Designing a minibinder against non-homologous end-joining factor 1

How does a small protein grip a surface made mostly of loops, where oily side chains lie among charges and exposed backbone? Burying the oily groups pays, but any polar group that loses its water needs a new partner. This is the problem at our site on non-homologous end-joining factor 1, a DNA repair protein.

Target sequence: MVLLFFAELNSRFKKYFIAFLTYNTTTKMWKTFTSDDHIYMLKVVDSDNNFEIYLSDLMTMWKCILSQEALVQKFQECNPAIEQTPEEYIQHAKNLLNEVENAEVGVICDEGPCSVRFYIKTHLATNFKFKLKLELDFAQAEEESFTEKMTVPLIQTIILLEKQQEMMRNLLLKKDRELEEYKLEKGEISRSDLITEKFNPESLIASSKTLMLNVFQNRAEDIKRKYGAIEEKVEEVEVESWNSVKRRRKIYNKETANRTKDVEIKYNGGTNIKQEN

Starting binder, 94 residues: MKFQASAKSGDERIILTVEQDGEDRDRVRILIKKDGSSPVEFIRFTISLRIVQSILSRRGIPSEGTPTVKVPMTEEELIDLLDELLEAAEEESE

The two are predicted to dock like this:
Amino acid sequence: MVLLFFAELNSRFKKYFIAFLTYNTTTKMWKTFTSDDHIYMLKVVDSDNNFEIYLSDLMTMWKCILSQEALVQKFQECNPAIEQTPEEYIQHAKNLLNEVENAEVGVICDEGPCSVRFYIKTHLATNFKFKLKLELDFAQAEEESFTEKMTVPLIQTIILLEKQQEMMRNLLLKKDRELEEYKLEKGEISRSDLITEKFNPESLIASSKTLMLNVFQNRAEDIKRKYGAIEEKVEEVEVESWNSVKRRRKIYNKETANRTKDVEIKYNGGTNIKQEN
Amino acid sequence: MKFQASAKSGDERIILTVEQDGEDRDRVRILIKKDGSSPVEFIRFTISLRIVQSILSRRGIPSEGTPTVKVPMTEEELIDLLDELLEAAEEESE
């Protein structure tokens, strides 16, 4: 039972993962790092003429907006011995900012909460001792930036997760019903280690229907109405794509289930299942 | 002075090119390239000829000669040389 469920679900997830990875390859993600035991998040938004860089500790948001020329000048100031074309400087700066999780990074808040200095150092290449450096000065972002860049996306993610949990609950109930029908027609399998318990939707500590209620109480429906109708991209962790096709199907004999105790479980590949919305 | 060193690094090759500056004969231009299956990465800098000659001499690398000297190196030897050259260039630029 569990293996049949996972094979079916795995086939659906593979189709979703392929479409999902294709969909999210263009989405910029927040990257996290730690400085002085504080967790920070960094996001880089690249446009034709400007780099918008956002920094947050989940309480405050800062931003740094630089033209390409300003970014080049900042990089040159941090690495005065290095001579590059402007295009090469920009590529190095982009690579540096993408390596925040593996680099020497930090935030310096010496002059109060309105501005911070971000620094990053990383090796020029694997095994090199020499480090490329970049220091950027961030100013506190506008009042709405935290709401727009952090709070609203989190709310939308919770609403999406509620919907996904409800779909999974309903699918589990349907699969249990389907298994019961097979059991009535074909008999029980003899391998007790494959038998699963009937899904009890009340066994979830927090049901999908209560996630928004637990946080927002009497405002949950208003918030879901305001933000839940928006079909916008949700930031998610990027996952490398792969191409794998497996089919597992178990077909029991339609004739009377044999009363013998020696029934071999034949489990062959997963079933490919398209998404149902 | 004209000198080239290279080393293999997995499927890539690191190439160091050292060439006396045509405009300032007391300075040397240094180029670091990576060739391979990835996009080519490179770094350029300049440094005093005297400093480069001192570094190469200490390592037993010939720095004088009419034809371009090509020296195969291990990856570790080349990286160590590049790190020393970059560090010296950084000190000189201060």

Every complex here is modelled, and every binding outcome is predicted from those models rather than measured. The starting binder meets the target with its fourth strand and second helix. Changes are always made to the working design, meaning the best so far, and judged against it.

1. Q: What does F45H do in strand 4? A: It makes binding far less likely, by the model, and is dropped. Binder Phe45 only grazes target Ala81 and Glu83, yet with histidine the complex cannot be placed reliably. Such light contacts do not explain the loss; perhaps the phenyl ring supports the binder's own fold.

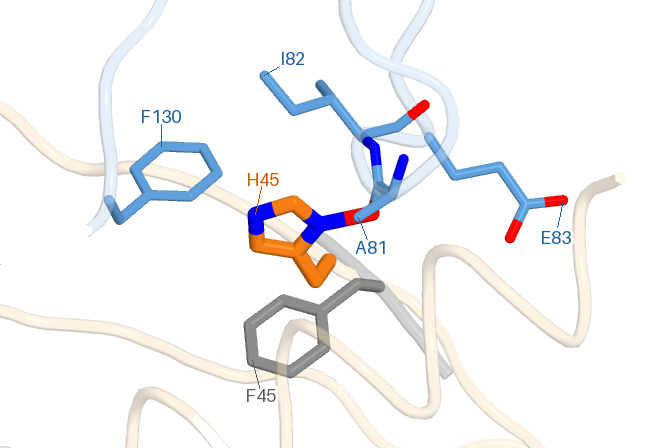
F45H near target Ala81, Ile82, Glu83 and Phe130, with the old side chain gray, the new one orange and target residues blue. These views use one predicted model apiece and draw its polar contacts as dashes; a bond that most other predictions lack is treated as absent in the text.

2. Q: What about K34I in strand 3 with L86F in helix 2? A: The model finds this pair more likely to bind, so it becomes the working design. Binder Lys34 only brushes target Ala125, whereas Ile34 rests on target Leu124. Binder Phe86 keeps leucine's contact with target Phe130 and also reaches Ile82. Both add nonpolar contact, although binder Glu90 loses its salt bridge to target Lys133.

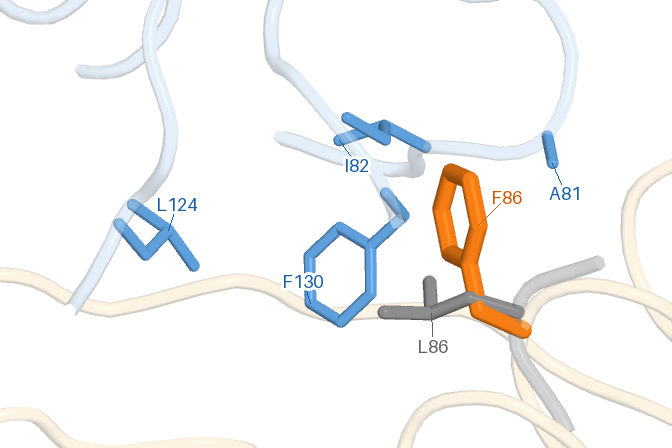
L86F beside target Ala81, Ile82, Leu124 and Phe130.

3. Q: What happens on reversing one change, with F86L? A: Predicted binding is about the same, and Phe86 stays. Binder Leu86 gives up target Ile82 but still meets Phe130. Since the ring is dispensable here, the previous gain probably comes from K34I, which puts hydrocarbon in place of a charge beside target Leu124.

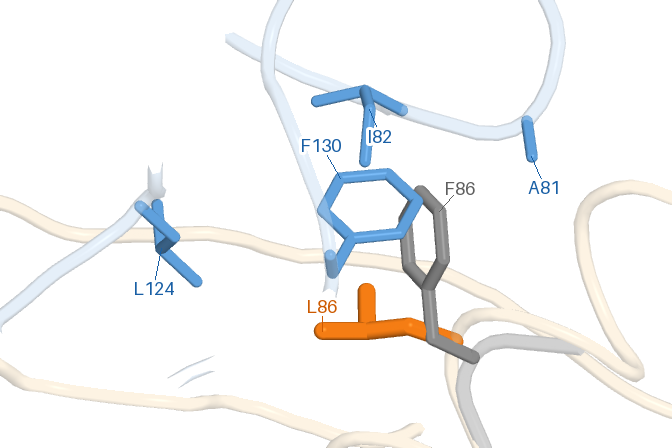
F86L beside target Ala81, Ile82, Leu124 and Phe130.

4. Q: How does L82V in helix 2 fare? A: Binding becomes more likely in the model, and the change is kept. Leucine and valine both lie against target Phe128. Elsewhere, binder Phe42 gains contact with target Glu88, while binder Arg44 loses a hydrogen bond to target Gln84. The shorter side chain may let the surfaces settle together better.

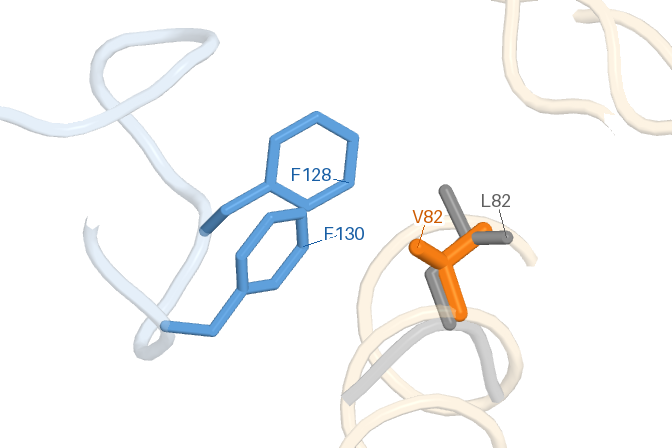
L82V with target Phe128 and Phe130.

5. Q: Suppose we combine D35G, F42Y, I43L and F86L? A: This design is less likely to bind, by the model, and is set aside. In strand 4, binder Ile43 touches target Ile82, His92, Leu124 and Leu132; leucine retains only Ile82 and Leu124. Binder Tyr42 moves its packing from target Glu88 to His92 and Leu124, binder Leu86 loses target Ile82, and binder position 35 stays off the interface. Binder Ile34 also loses target Leu124 and Phe128. Thinner hydrophobic packing is a plausible cause, though no single change can be blamed.

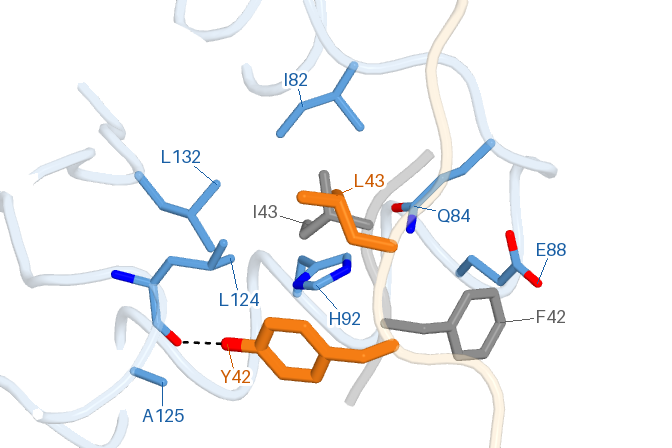
I43L and F42Y among target Ile82, Glu88, His92, Leu124 and Leu132.

6. Q: What comes of T17F, R44V, S48P and D83E together? A: The modelled chance of binding rises, and all four are carried forward. In strand 4, binder Val44 gives up arginine's salt bridge to target Glu88, keeps the backbone pairing with target Glu83 and leans on Gln84. In helix 2, the binder's own Glu83 preserves aspartate's contacts with target Phe128 and Lys129, including a hydrogen bond to the Lys129 backbone, and its longer chain reaches Phe130. Binder positions 17 and 48 make no lasting target contact. The credit belongs to the set.

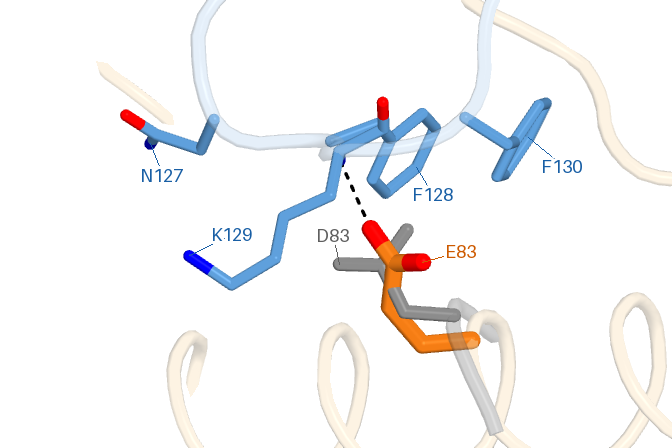
D83E against target Asn127, Phe128, Lys129 and Phe130.

7. Q: What does V40P do in a binder loop? A: It leaves the predicted likelihood of binding essentially unchanged and is not adopted. Neither residue engages the target steadily, and the loop seems to tolerate proline's restricted backbone.

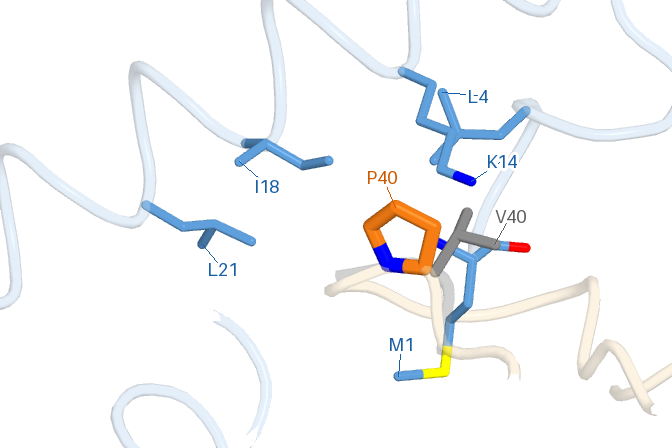
V40P, with the old binder laid onto the new pose, and target Met1, Leu4, Lys14, Ile18 and Leu21.

8. Q: And E75D in helix 2? A: The model sees little difference, so Glu75 remains. The shorter aspartate loses the hydrogen bond to target Asn127, while binder Glu12 gains hydrogen bonds to target Thr126. The exchange may balance out, or these bonds may be worth little.

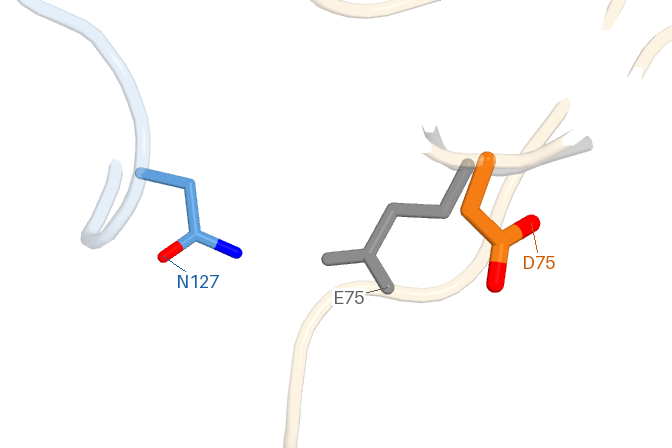
E75D near target Asn127.

9. Q: Where do F42K, I43Y, T46K and A89M lead? A: To a design far less likely to bind, by the model, which is discarded. In the working design, binder Phe42 lies on target Gln84 and Glu88, and binder Ile43 sits among target Ile82, Leu124, Phe130 and Leu132. Binder Thr46 hydrogen-bonds to target Glu83, and binder Ala89 skims target Ala81. Afterward there is no trustworthy pose to inspect. Tyrosine may crowd the hydrophobic cluster, but any of the changes could contribute.

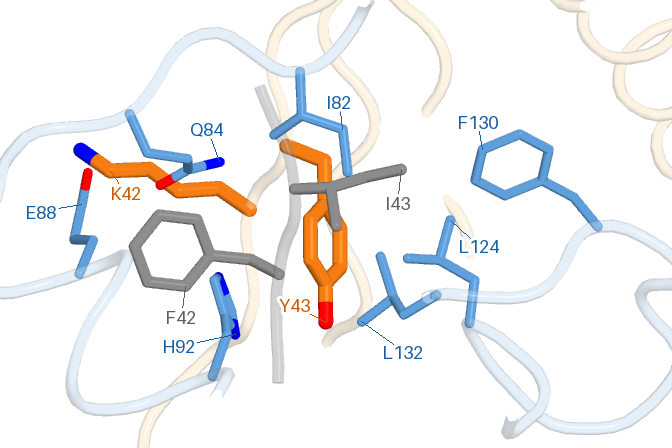
I43Y and F42K with target Ile82, Gln84, Glu88, Leu124, Phe130 and Leu132.

10. Q: How about F42Y, V44R, K70L and V82A? A: The model judges binding less likely, and the working design stands. Binder Tyr42 adds a hydrogen bond, and Arg44 a salt bridge, to target Glu88. Binder Ala82 keeps target Phe128 but loses valine's contact with Phe130, while binder position 70 stays clear of the target. The new polar bonds, competing with water, may not repay the lost packing.

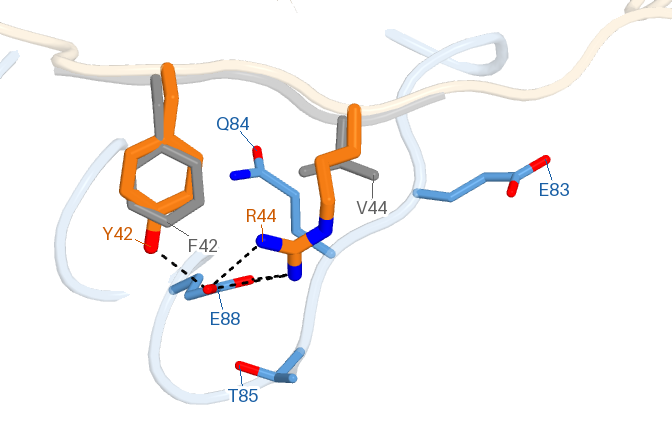
V44R and F42Y beside target Glu83, Gln84, Thr85 and Glu88.

11. Q: What if V44R comes with S38G? A: Binding is predicted to be less likely, so neither is kept. Binder Arg44 forms its salt bridge with target Glu88, but valine's packing on Gln84 disappears. Binder Phe42 also comes off Gln84 and Glu88, and binder Ile32 off target Phe128. Arginine may disturb its neighbors, although glycine at binder position 38, which has no steady target contact, could loosen the loop.

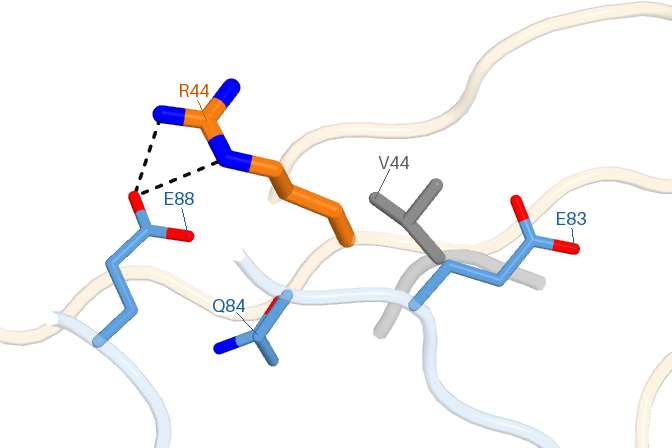
V44R near target Glu83, Gln84 and Glu88.

12. Q: What follows from E83L and F86M in helix 2? A: The computed likelihood of binding falls sharply, and both are rejected. Binder Glu83 lies along target Phe128, Lys129 and Phe130 and hydrogen-bonds to the Lys129 backbone. Leucine's side chain cannot make that bond and scarcely reaches Phe130. Binder Met86 keeps target Phe130 but loses Ala81. Losing the carboxylate's hold on the loop seems the likelier cause, though it is not tested alone.

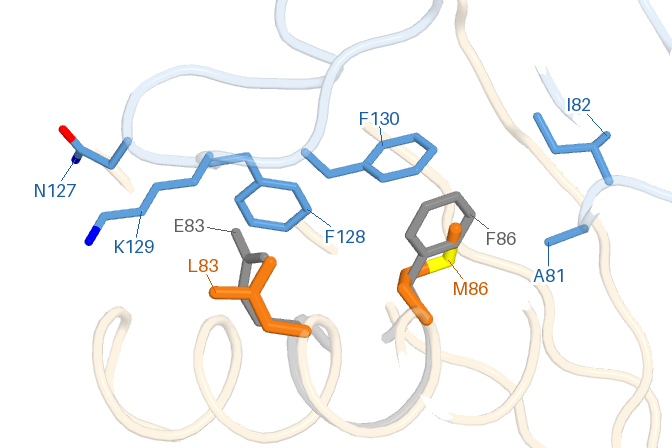
E83L and F86M with target Ala81, Phe128, Lys129 and Phe130.

13. Q: How does strand 4 take E41Y and F45Y? A: By the model, the design is much less likely to bind, and it goes no further. Binder Tyr41 extends glutamate's contact with target Leu124 to His92 and Leu132, and binder Tyr45 presses more closely on target Ala81. However, the pose shifts, and binder Phe42 loses target Glu88 and its backbone hydrogen bond to His92. The added bulk may displace the strand, or binder position 45 may tolerate polar groups poorly, as F45H also suggests.

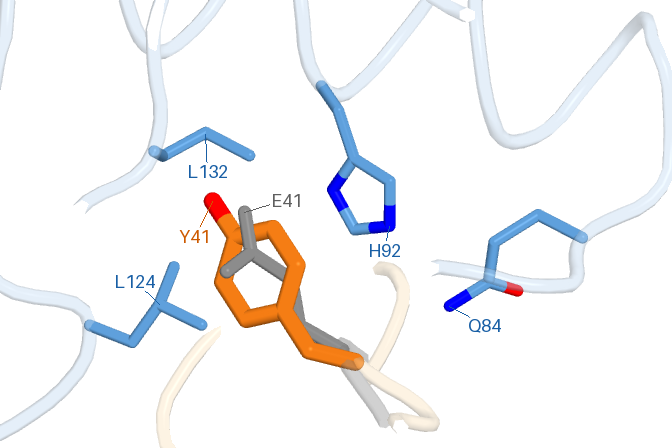
E41Y, with the old binder laid onto the new pose, near target Gln84, His92, Leu124 and Leu132.

14. Q: What do S37K and E41R bring? A: Binding is about as likely as before in the model, and neither is retained. Binder Arg41 rests on target Leu124, as glutamate does, and adds a hydrogen bond to its backbone. Binder loop position 37 forms no stable contact either way. Charge seems to matter little here.

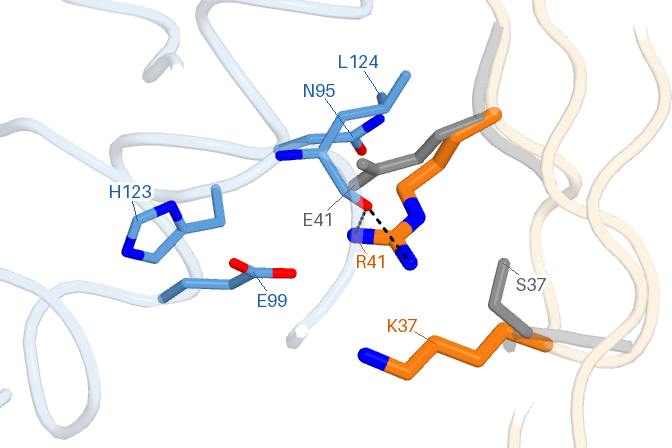
E41R and S37K with target Asn95, Glu99, His123 and Leu124.

15. Q: What is the effect of I14L, I34A, I43L and V44R? A: They leave the design far less likely to bind, by the model, and are dropped. In strand 2, binder Leu14 only grazes target Phe128, where isoleucine packs against it. Binder Ala34 loses target Leu124, Ala125 and Phe128, and binder Leu43 loses target Leu132. Binder Arg44 trades packing on target Gln84 for the Glu88 salt bridge. The combined loss of hydrophobic cover probably explains the fall.

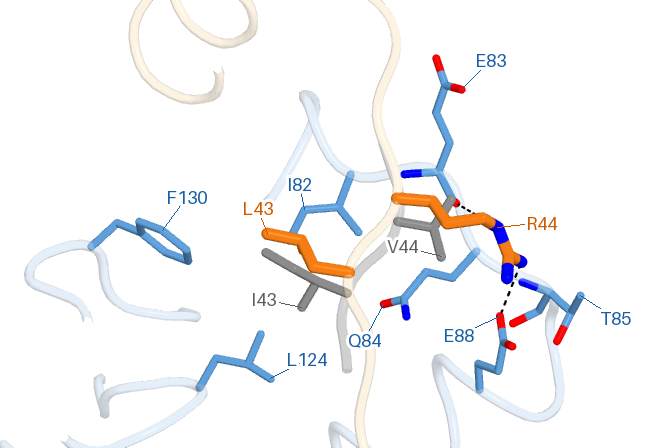
I43L and V44R among target Ile82, Glu83, Gln84, Glu88, Leu124 and Phe130.

The best overall is design 6, carrying T17F, K34I, R44V, S48P, L82V, D83E and L86F. By the model it is far more likely to bind than the start, and its interface is predicted with confidence.

Final sequence: MKFQASAKSGDERIILFVEQDGEDRDRVRILIKIDGSSPVEFIVFTIPLRIVQSILSRRGIPSEGTPTVKVPMTEEELIDLVEELFEAAEEESE

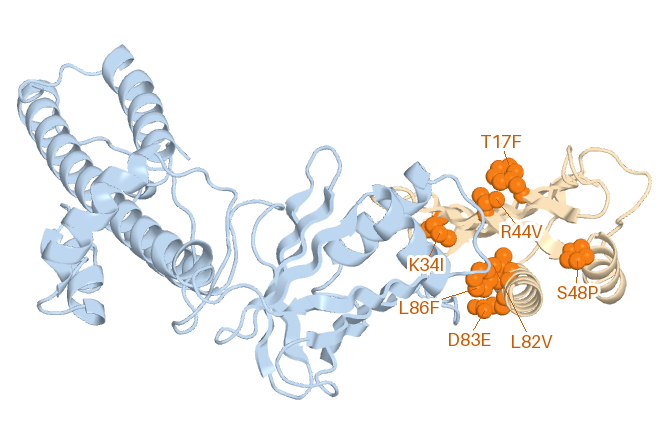
The whole final complex, with the target pale blue, the binder pale orange and side chains that differ from the start as orange spheres.

What does this target want? The predictions favor close hydrophobic cover of its Ile82, Leu124, Phe128, Phe130 and Leu132. On the binder, that means isoleucines at 14, 32, 34 and 43, valine rather than leucine at 82, and phenylalanine or possibly leucine at 86. They also favor bonds to the target's backbone: binder position 44, valine in the best design, pairs with target Glu83, while the binder's Glu83 holds target Lys129.

The favored binder keeps phenylalanine at 42 and 45, whereas its positions 37, 40 and 75 tolerate the changes tried, and 41 accepts either charge. Mostly on the evidence of combined changes, the predictions discourage polar rings at binder 45, alanine at 34 or 82, reshaping Ile43, removing the carboxylate at 83, and trading packing for a salt bridge to target Glu88.